A threonine in one of the target's helices stood out at the binding site, where loops from both antibody chains converged on it. The target was a DUF1330 domain-containing protein from Pseudomonadota, and the binder was an antibody Fv. All structures and outcomes described here reflect a computational prediction of the interface, and none was measured in a laboratory.

Target sequence: MANKGYWITVGKLTSPQGLNSYADVLVKWLPTVGGSFLITDLASIEKEGSTGHSTVVIEFPSKEAAISAYESPEYQDMIAMRTPFSELQLTIVEGKESSYLL

Starting design: VH: EVKLVESGGGLVKPGGSLKLSCAASGFTLSKRLISWVRQTPEKRLEWVVSIQVVGKAKYLDSVKGRFTVSRDNARNILYLQMTSLRSEDTAMYFCARPGFGGPSPEWKTPVWGAGTSVTVSS VL: DVLMTQTPLSLPVSLGDQASISCRSSQTFQKFLAKNTVDWFLQKPGQSPKLLIYKTSDRFSGVPDRFSGSGSGTDFTLKISRVEAEDLGVYYCFQFFDLLLTFGGGTKLEIK

Here is the predicted structure of the unmutated complex.
Amino acid sequence: MANKGYWITVGKLTSPQGLNSYADVLVKWLPTVGGSFLITDLASIEKEGSTGHSTVVIEFPSKEAAISAYESPEYQDMIAMRTPFSELQLTIVEGKESSYLL
Amino acid sequence: EVKLVESGGGLVKPGGSLKLSCAASGFTLSKRLISWVRQTPEKRLEWVVSIQVVGKAKYLDSVKGRFTVSRDNARNILYLQMTSLRSEDTAMYFCARPGFGGPSPEWKTPVWGAGTSVTVSS
Amino acid sequence: DVLMTQTPLSLPVSLGDQASISCRSSQTFQKFLAKNTVDWFLQKPGQSPKLLIYKTSDRFSGVPDRFSGSGSGTDFTLKISRVEAEDLGVYYCFQFFDLLLTFGGGTKLEIK
């Protein structure tokens, strides 16, 4: 079994209403590439640093799948739909032994 | 030109088997979601199966265990292996690539083949 | 399971008439910031379905402006302001969600 891959996104939605078009495409496309929402907290609590109030974690069957989804022409086209309305940091990570990921 | 071309349909008795093919051109089949959709004689459209980019498939409950989707990435062909066929499986079978919206026309545009006919009759 | 109910099943018209087709989904889909939307397809005899309207109200490229879509929540409508002969065929409402392609039962637009 491959370890899971993740998009971990934190930041600020400067215009949540402006993100409806991005969200409409994302929710249709994401399952086609094996992604699913694990966390969608738009009211996350900032404790240290400037993480904003939006935390979205998307799970993929592998890190390779997560990277391929991000680098795909489909997602690269979609980035422009969100950048005017958000200030986000996105990182792609691999899950390791579940005993420390709980 | 982006195209999907189905083949392999025919007349078969209940309990029989058929293997349908969907040949894709103008795009890489393994980089998009592809679905089989069937149209009954009553003109109802019914989703049958989708295969994800990552290779997993999701099936209509009534065909689960009887139908298997697969693809040959080198030849850019999608297959539907049908077994234990029933009269209710009689339909025109389409291969389809759904659109998502988004900024590019190529992602907005759904692609359908012309279909291949399957008749299950005694 | 999402069930899409389309009415009427048959719609006889005269050329130049206005036509209206309704589609109701059995549940509202909302996930993240997305809205519940439908697409509309036209299938002419011997052809595959062709996209007319996506995201409830957006006309696909090359679709005449006599076609308009509307609705929200679970209730959606396709209108044709002046029916022409090329508009005859079967109309389907459609949703793509969670790998599923879900279709309404179809509405046959035909001459009286």
């Amino acid at each position: 079994m491959a370890n899971k891959g993740y998009w971990i996104t934190v930041g600020k939605l400067t215009s949540p209403q402006g993100l409806n078009s991005y969200a409409d495409v994302l929710v249709k496309w994401l399952p086609t590439v094996g992604g699913s929402f694990l966390i969608t907290d738009l009211a996350s609590i900032e404790k240290e640093g400037s993480t904003g109030h939006s935390t979205v974690v998307i799970e993929f069957p592998s890190k390779e799948a997560a990277i391929s989804a991000y680098e795909s022409p489909e997602y690269q086209d979609m980035i422009a739909m969100r950048t005017p309305f958000s200030e986000l940091q996105l990182t792609i990570v691999e899950g390791k032994e579940s005993s420390y990921l709980l | 030109e982006v195209k999907l071309v189905e083949s392999g349909g025919g007349l078969v008795k209940p309990g029989g088997s058929l293997k349908l093919s969907c040949a894709a051109s103008g795009f890489t089949l393994s980089k998009r979601l592809i679905s089989w959709v069937r149209q009954t004689p009553e003109k109802r459209l019914e989703w049958v199966v989708s295969i994800q980019v990552v290779g997993k498939a999701k099936y209509l409950d009534s065909v689960k265990g009887r139908f298997t989707v697969s693809r040959d990435n080198a030849r850019n062909i999608l297959y539907l292996q049908m077994t234990s066929l029933r009269s209710e499986d009689t339909a025109m079978y389409f291969c389809a690539r759904p659109g998502f919206g988004g900024p590019s026309p190529e992602w907005k545009t759904p692609v359908w083949g012309a279909g291949t006919s399957v008749t299950v009759s005694s | 399971d999402v069930l899409m109910t389309q009415t009427p099943l048959s719609l006889p018209v005269s050329l130049g008439d206005q036509a209206s087709i309704s589609c109701r989904s059995s549940q509202t889909f909302q996930k993240f910031l997305a809205k519940n939307t439908v697409d509309w397809f036209l299938q002419k005899p011997g052809q595959s379905p062709k996209l007319l309207i996506y995201k409830t109200s957006d006309r696909f490229s090359g679709v005449p402006d006599r076609f308009s879509g509307s609705g929200s929540g679970t209730d959606f409508t396709l209108k044709i302001s002046r029916v022409e002969a090329e508009d005859l065929g079967v109309y389907y409402c459609f949703q793509f969600f969670d790998l599923l392609l879900t279709f309404g039962g179809g509405t046959k637009l035909e001459i009286k």

Binder residues carry the prefix H: (heavy chain) or L: (light chain), and target residues have none. Numbering is sequential along each chain and follows no antibody scheme.

In the starting design, that threonine, T32, was surrounded by H:L33, H:Q52, H:V53, H:F100, L:F96 and L:L99. CDR-L1 covered a hydrophobic patch that included L19, A23, L26, V27, F37 and L42, while CDR-H3 reached P73, E74, D77 and M81. At each step, a script chose a mutation and applied it to the baseline, the best design up to that point.

## Step 1: L:F97W

L:F97 in CDR-L3, which had no consistent contact with the target, was enlarged to tryptophan. Predicted binding was unchanged, and the starting design remained the baseline. The indole only grazed V27, probably burying too little surface to matter.

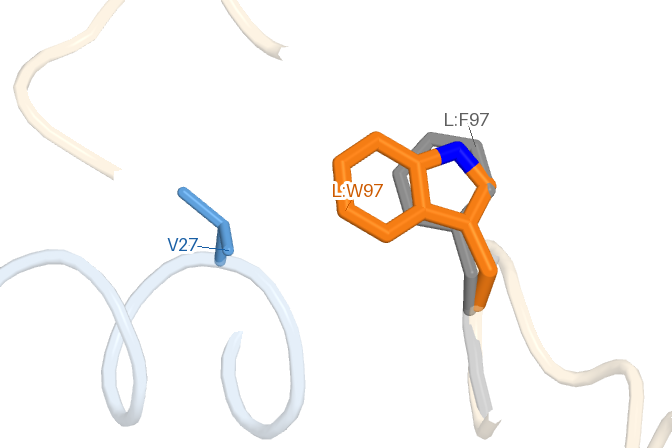
L:F97W beside V27, with the old side chain in gray, the new one in orange and the target in blue. Each close-up shows one of several predicted models, with close polar atoms joined by dashes; the discussion ignores those that don't recur across predictions.

## Step 2: L:L33F

In CDR-L1, L:L33 lay against L19 and L42 and made a backbone hydrogen bond to N20. Its replacement by phenylalanine was predicted to be tolerated, but was not retained. The ring kept both hydrophobic partners and reached L13, while the N20 bond disappeared and H:V54 parted from V33. These gains and losses may have cancelled.

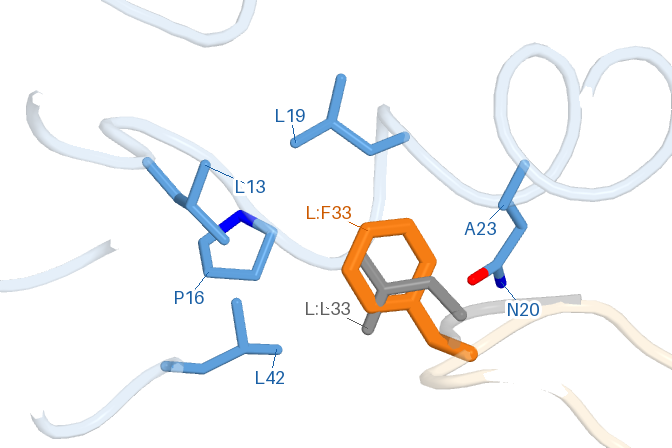
L:L33F among L13, P16, L19, N20, A23 and L42.

## Step 3: H:F100L

Leucine replaced H:F100, a CDR-H3 residue resting on K28, W29 and T32. Predicted binding stayed about level, so the baseline stood. Leucine retained only W29, and the hydrogen bond from H:S104 to D77 was lost. The wider reach of the aromatic ring apparently added little in this design.

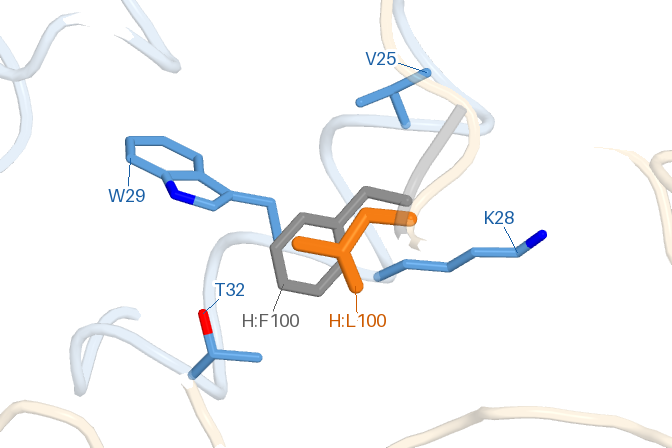
H:F100L with V25, K28, W29 and T32.

## Step 4: H:S104T

H:S104 in CDR-H3, hydrogen-bonded to D77, was changed to threonine, which adds a methyl group beside the hydroxyl. The mutation was predicted to be tolerated and was not carried forward. Threonine made only marginal contact with D77, suggesting that the serine's bond was dispensable, as polar contacts competing with water often are.

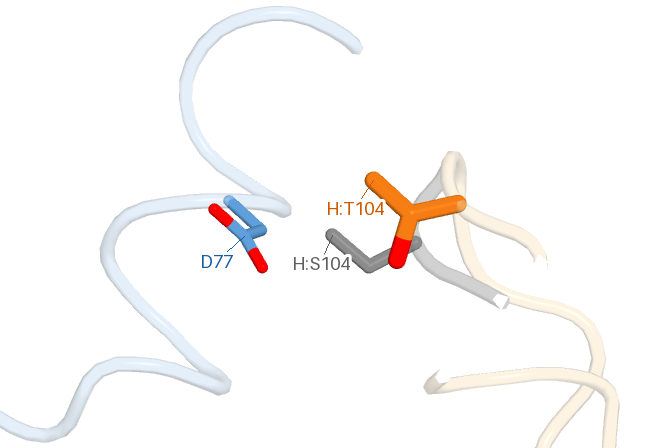
H:S104T next to D77.

## Step 5: H:K31R

H:K31 in CDR-H1, which only brushed E74, became arginine. This was expected neither to help nor to hurt, and lysine was kept. Arginine leaned on P73, and H:S104 lost its bond to D77. With the charge conserved and no new salt bridge, the exchange probably altered little of consequence.

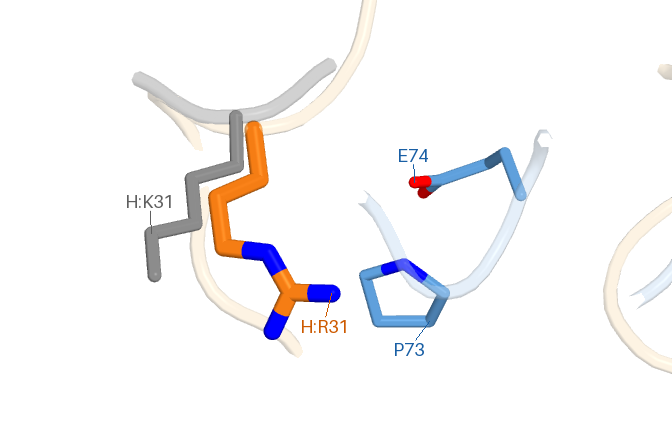
H:K31R near P73 and E74.

## Step 6: H:V54A

H:V54 in CDR-H2, in contact with V33, G34 and P61, was trimmed to alanine. Predicted binding was unchanged, as was the baseline. Alanine had no persistent partner on the target, and H:Q52 lost its hydrogen bond to the P31 backbone. Neither that bond nor the valine's packing seemed essential.

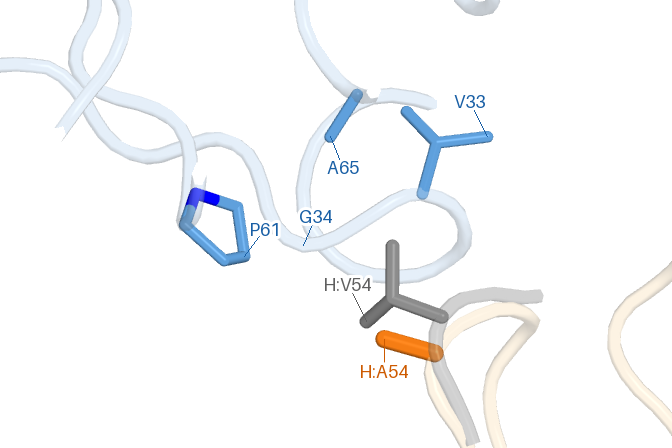
H:V54A with V33, G34, P61 and A65.

## Step 7: L:F32I

The ring of L:F32 in CDR-L1 sat among A23, L26, F37, L42 and V56. Isoleucine in its place was predicted to be tolerated, though it was not adopted. It scarcely reached L42, while neighboring L:L33 exchanged L19 for P16 and H:V54 lost V33. The contacts did not explain why so much packing could be given up without a predicted cost.

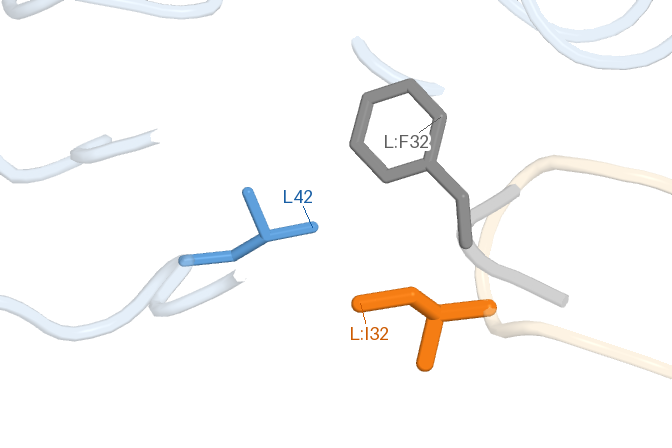
L:F32I beside L42, with the old binder superimposed on the new pose.

## Step 8: L:L99F

L:L99 in CDR-L3, which lay against P31 and T32, was mutated to phenylalanine. The variant was a poorer predicted binder and was discarded. The ring touched P31 but not T32, and the contacts of H:V54 with V33 and H:S104 with D77 were lost. Those heavy-chain contacts had lapsed harmlessly before, so an awkward fit of the larger side chain was the likelier cause.

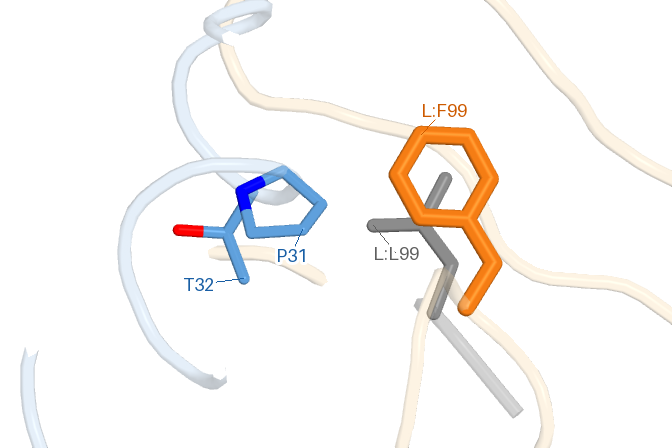
L:L99F with P31 and T32.

## Step 9: H:Q52F

Phenylalanine was substituted for H:Q52 in CDR-H2, which hydrogen-bonded to the P31 backbone and packed against T32. Predicted binding was sharply reduced, and the mutation was rejected. The ring still met T32 but could not form the hydrogen bond, and L:F96 lost contact with T32. Because the same bond had been lost without penalty in step 6, aromatic bulk in a crowded spot probably contributed to the damage.

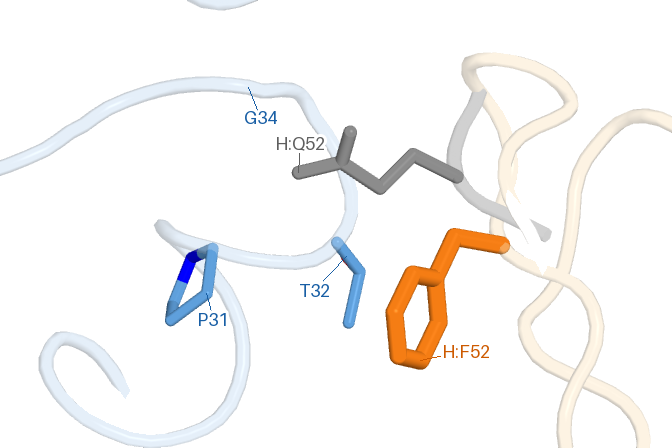
H:Q52F with P31, T32 and G34.

## Step 10: H:G101D

H:G101 in CDR-H3, in glancing contact with V25, was replaced by aspartate. Predicted binding was essentially unchanged, and glycine stayed. The new side chain only skimmed D24 and V25, and apparently engaged too little for its negative charge to matter.

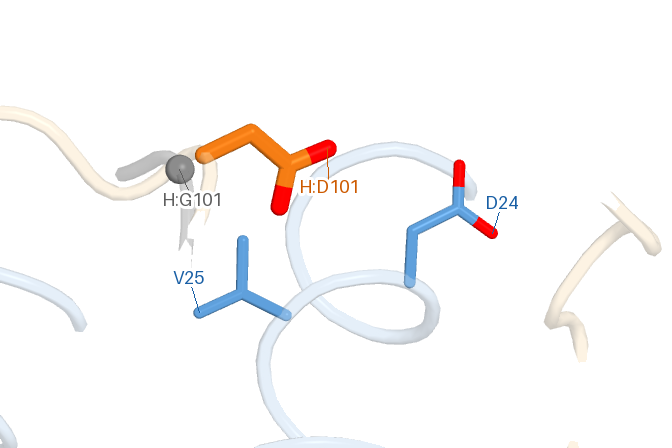
H:G101D near D24 and V25.

## Step 11: L:T37Y

L:T37 in CDR-L1, which hardly reached K28, was changed to tyrosine. The mutation was predicted to be advantageous, and this design became the baseline. Tyrosine packed against D24 and hydrogen-bonded to it, while the bond between H:S104 and D77 was lost. The longer side chain probably spanned a gap that threonine could not, bringing a hydroxyl donor to the acidic residue.

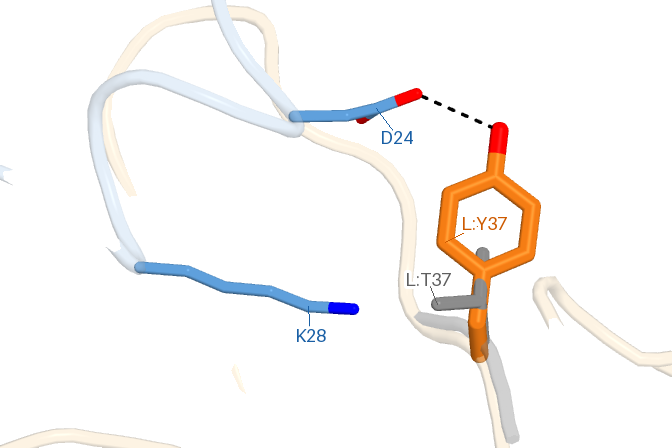
L:T37Y with D24 and K28.

## Step 12: L:K35R

In the new baseline, L:K35 of CDR-L1 rested on N20 and made a backbone hydrogen bond to D24. Arginine at this position was predicted to be tolerated and was not taken forward. It preserved both interactions and added packing and a salt bridge with D24. The ion pair may have offered little because L:Y37 already engaged D24, or because desolvating the charges offset the gain.

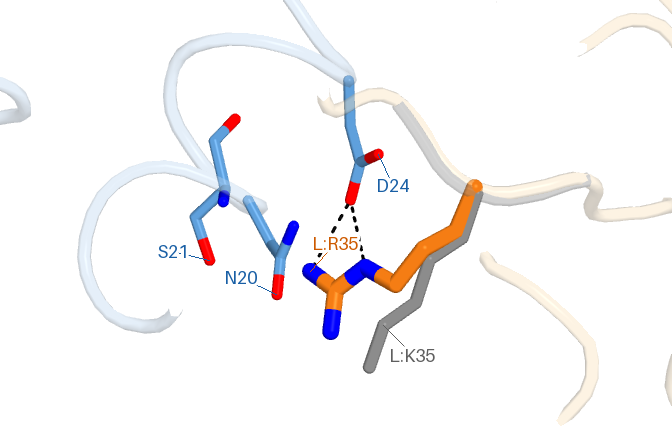
L:K35R alongside N20, S21 and D24.

## Step 13: H:G101A

H:G101, still only skirting V25, was mutated to alanine. This change was expected to hurt and was dropped. Alanine lightly touched V25 and M81, and contacts shifted across CDR-H3. H:F100 lost V25 and E74, which it contacted in this baseline, H:W107 left P73 for V25 and W29, and H:S104 gained a backbone hydrogen bond to D77. The rearrangement may have been responsible. A strict need for glycine was doubtful, since aspartate had been tolerated, albeit on the earlier baseline.

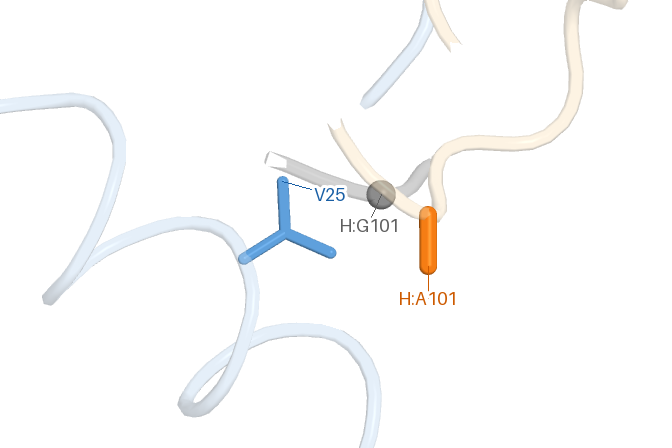
H:G101A beside V25.

## Step 14: L:L99S

L:L99, the CDR-L3 leucine against P31 and T32, was reduced to a small, polar serine. Predicted binding was unchanged, and leucine was retained. Serine made only faint contact with either residue. In CDR-H2, H:V54 gained a main-chain hydrogen bond with the T32 backbone, while H:Q52 lost its bond to P31 and H:V53 its packing on T32. Together with step 8, this suggested that the position accepted a loss of volume more readily than a gain.

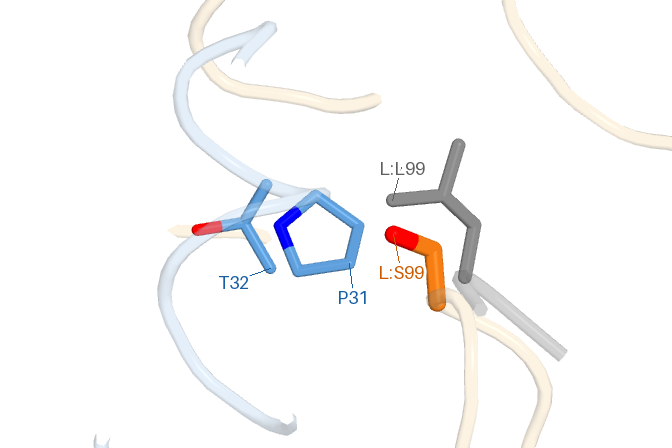
L:L99S with P31 and T32.

## Step 15: H:L33V

H:L33 in CDR-H1, which packed against T32, was shortened to valine. The mutation was predicted to be damaging and was set aside. Valine still touched T32 and nothing changed elsewhere, so the contacts did not account for the result. A shorter, β-branched side chain may simply have fitted less closely.

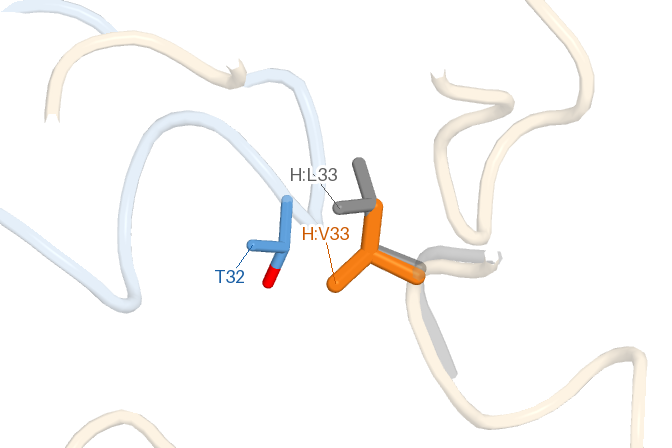
H:L33V against T32.

## Step 16: H:Q52N

H:Q52, bonded to the P31 backbone and lying against T32, was exchanged for asparagine, an amide one methylene shorter. Predicted binding was improved, and the mutation joined L:T37Y in the baseline. Asparagine made the same contacts, and L:L99 no longer packed on T32, so no new interaction explained the gain. The shorter, less flexible side chain may have placed its amide more easily in a tight space, consistent with the poor result for phenylalanine.

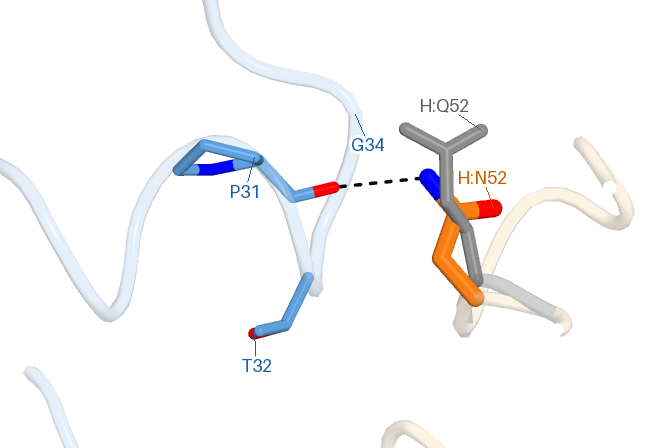
H:Q52N with P31, T32 and G34.

## Step 17: L:A34V

L:A34 in CDR-L1, facing A23 and V27, was enlarged to valine. The variant was neither a better nor a poorer predicted binder, and alanine was kept. Valine had the same partners, but L:L33 lost its packing on L19 and its bond to N20, and L:K35 also drew away from N20. Any benefit of the extra hydrophobic surface may have been offset by a small displacement of the loop.

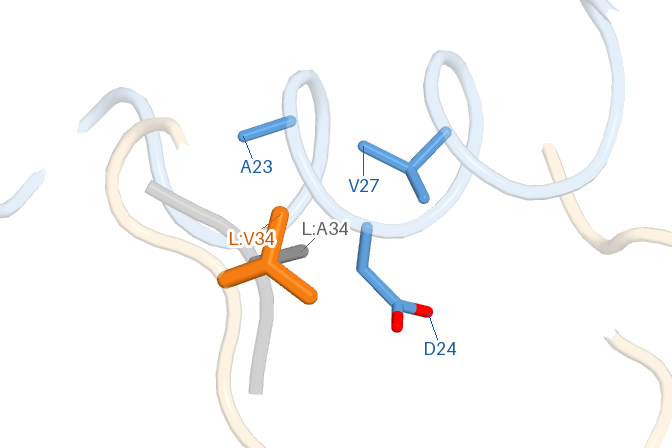
L:A34V with A23, D24 and V27.

## Step 18: H:L33R

H:L33, the CDR-H1 contact with T32, was replaced by arginine. The mutation was predicted to be severely damaging and was rejected. Arginine still reached T32, but L:F96 lost T32, L:K35 lost N20, and a baseline salt bridge between L:K55 of CDR-L2 and D24 was broken. A long, charged side chain probably fitted poorly here and disturbed the seating of the light chain. As with valine, merely touching T32 appeared insufficient.

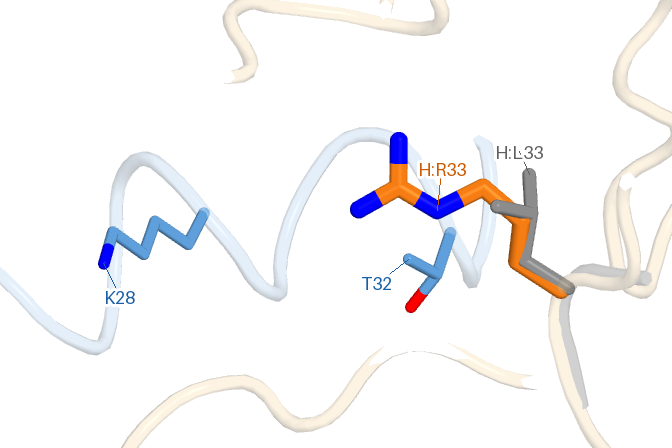
H:L33R near K28 and T32.

## Final design and target preferences

The best design was L:T37Y/H:Q52N, obtained in step 16, and it was a far better predicted binder than the starting Fv. Its interface was modelled with confidence.

Final design: VH: EVKLVESGGGLVKPGGSLKLSCAASGFTLSKRLISWVRQTPEKRLEWVVSINVVGKAKYLDSVKGRFTVSRDNARNILYLQMTSLRSEDTAMYFCARPGFGGPSPEWKTPVWGAGTSVTVSS VL: DVLMTQTPLSLPVSLGDQASISCRSSQTFQKFLAKNYVDWFLQKPGQSPKLLIYKTSDRFSGVPDRFSGSGSGTDFTLKISRVEAEDLGVYYCFQFFDLLLTFGGGTKLEIK

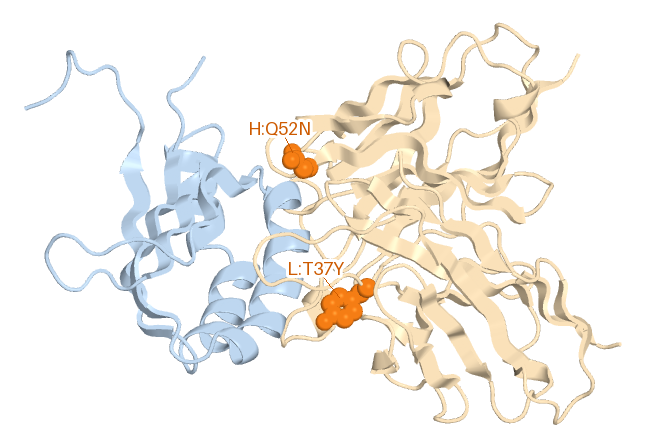
The whole final complex, with the target in pale blue, the binder in pale orange and the side chains of L:T37Y/H:Q52N as orange spheres.

The predictions favored a close fit around P31 and T32, where the largest penalties arose. Leucine was preferred at H:33 over both valine and arginine, and a short amide at H:52 over a longer amide or an aromatic ring. L:99 accepted leucine or serine, but phenylalanine was disfavored. H:V53, with its backbone bond to T32, and L:F96 completed this cluster, although neither was varied.

At D24, the predictions favored tyrosine at L:37, a side chain long enough to pack and hydrogen-bond, whereas a further salt bridge from L:35 brought no evident benefit. L:F32, L:L33 and L:A34 covered the hydrophobic patch, and each tolerated the nonpolar alternative tried. H:F100, H:P103 and H:W107 supplied the CDR-H3 contacts, and glycine at H:101 was preferred to alanine. Conservative changes at H:31, H:104 and L:97 made little difference. Overall, the predictions favored keeping the nonpolar cover, reaching D24 with tyrosine, and avoiding added aromatic bulk near P31 and T32 or a long, charged side chain at H:33.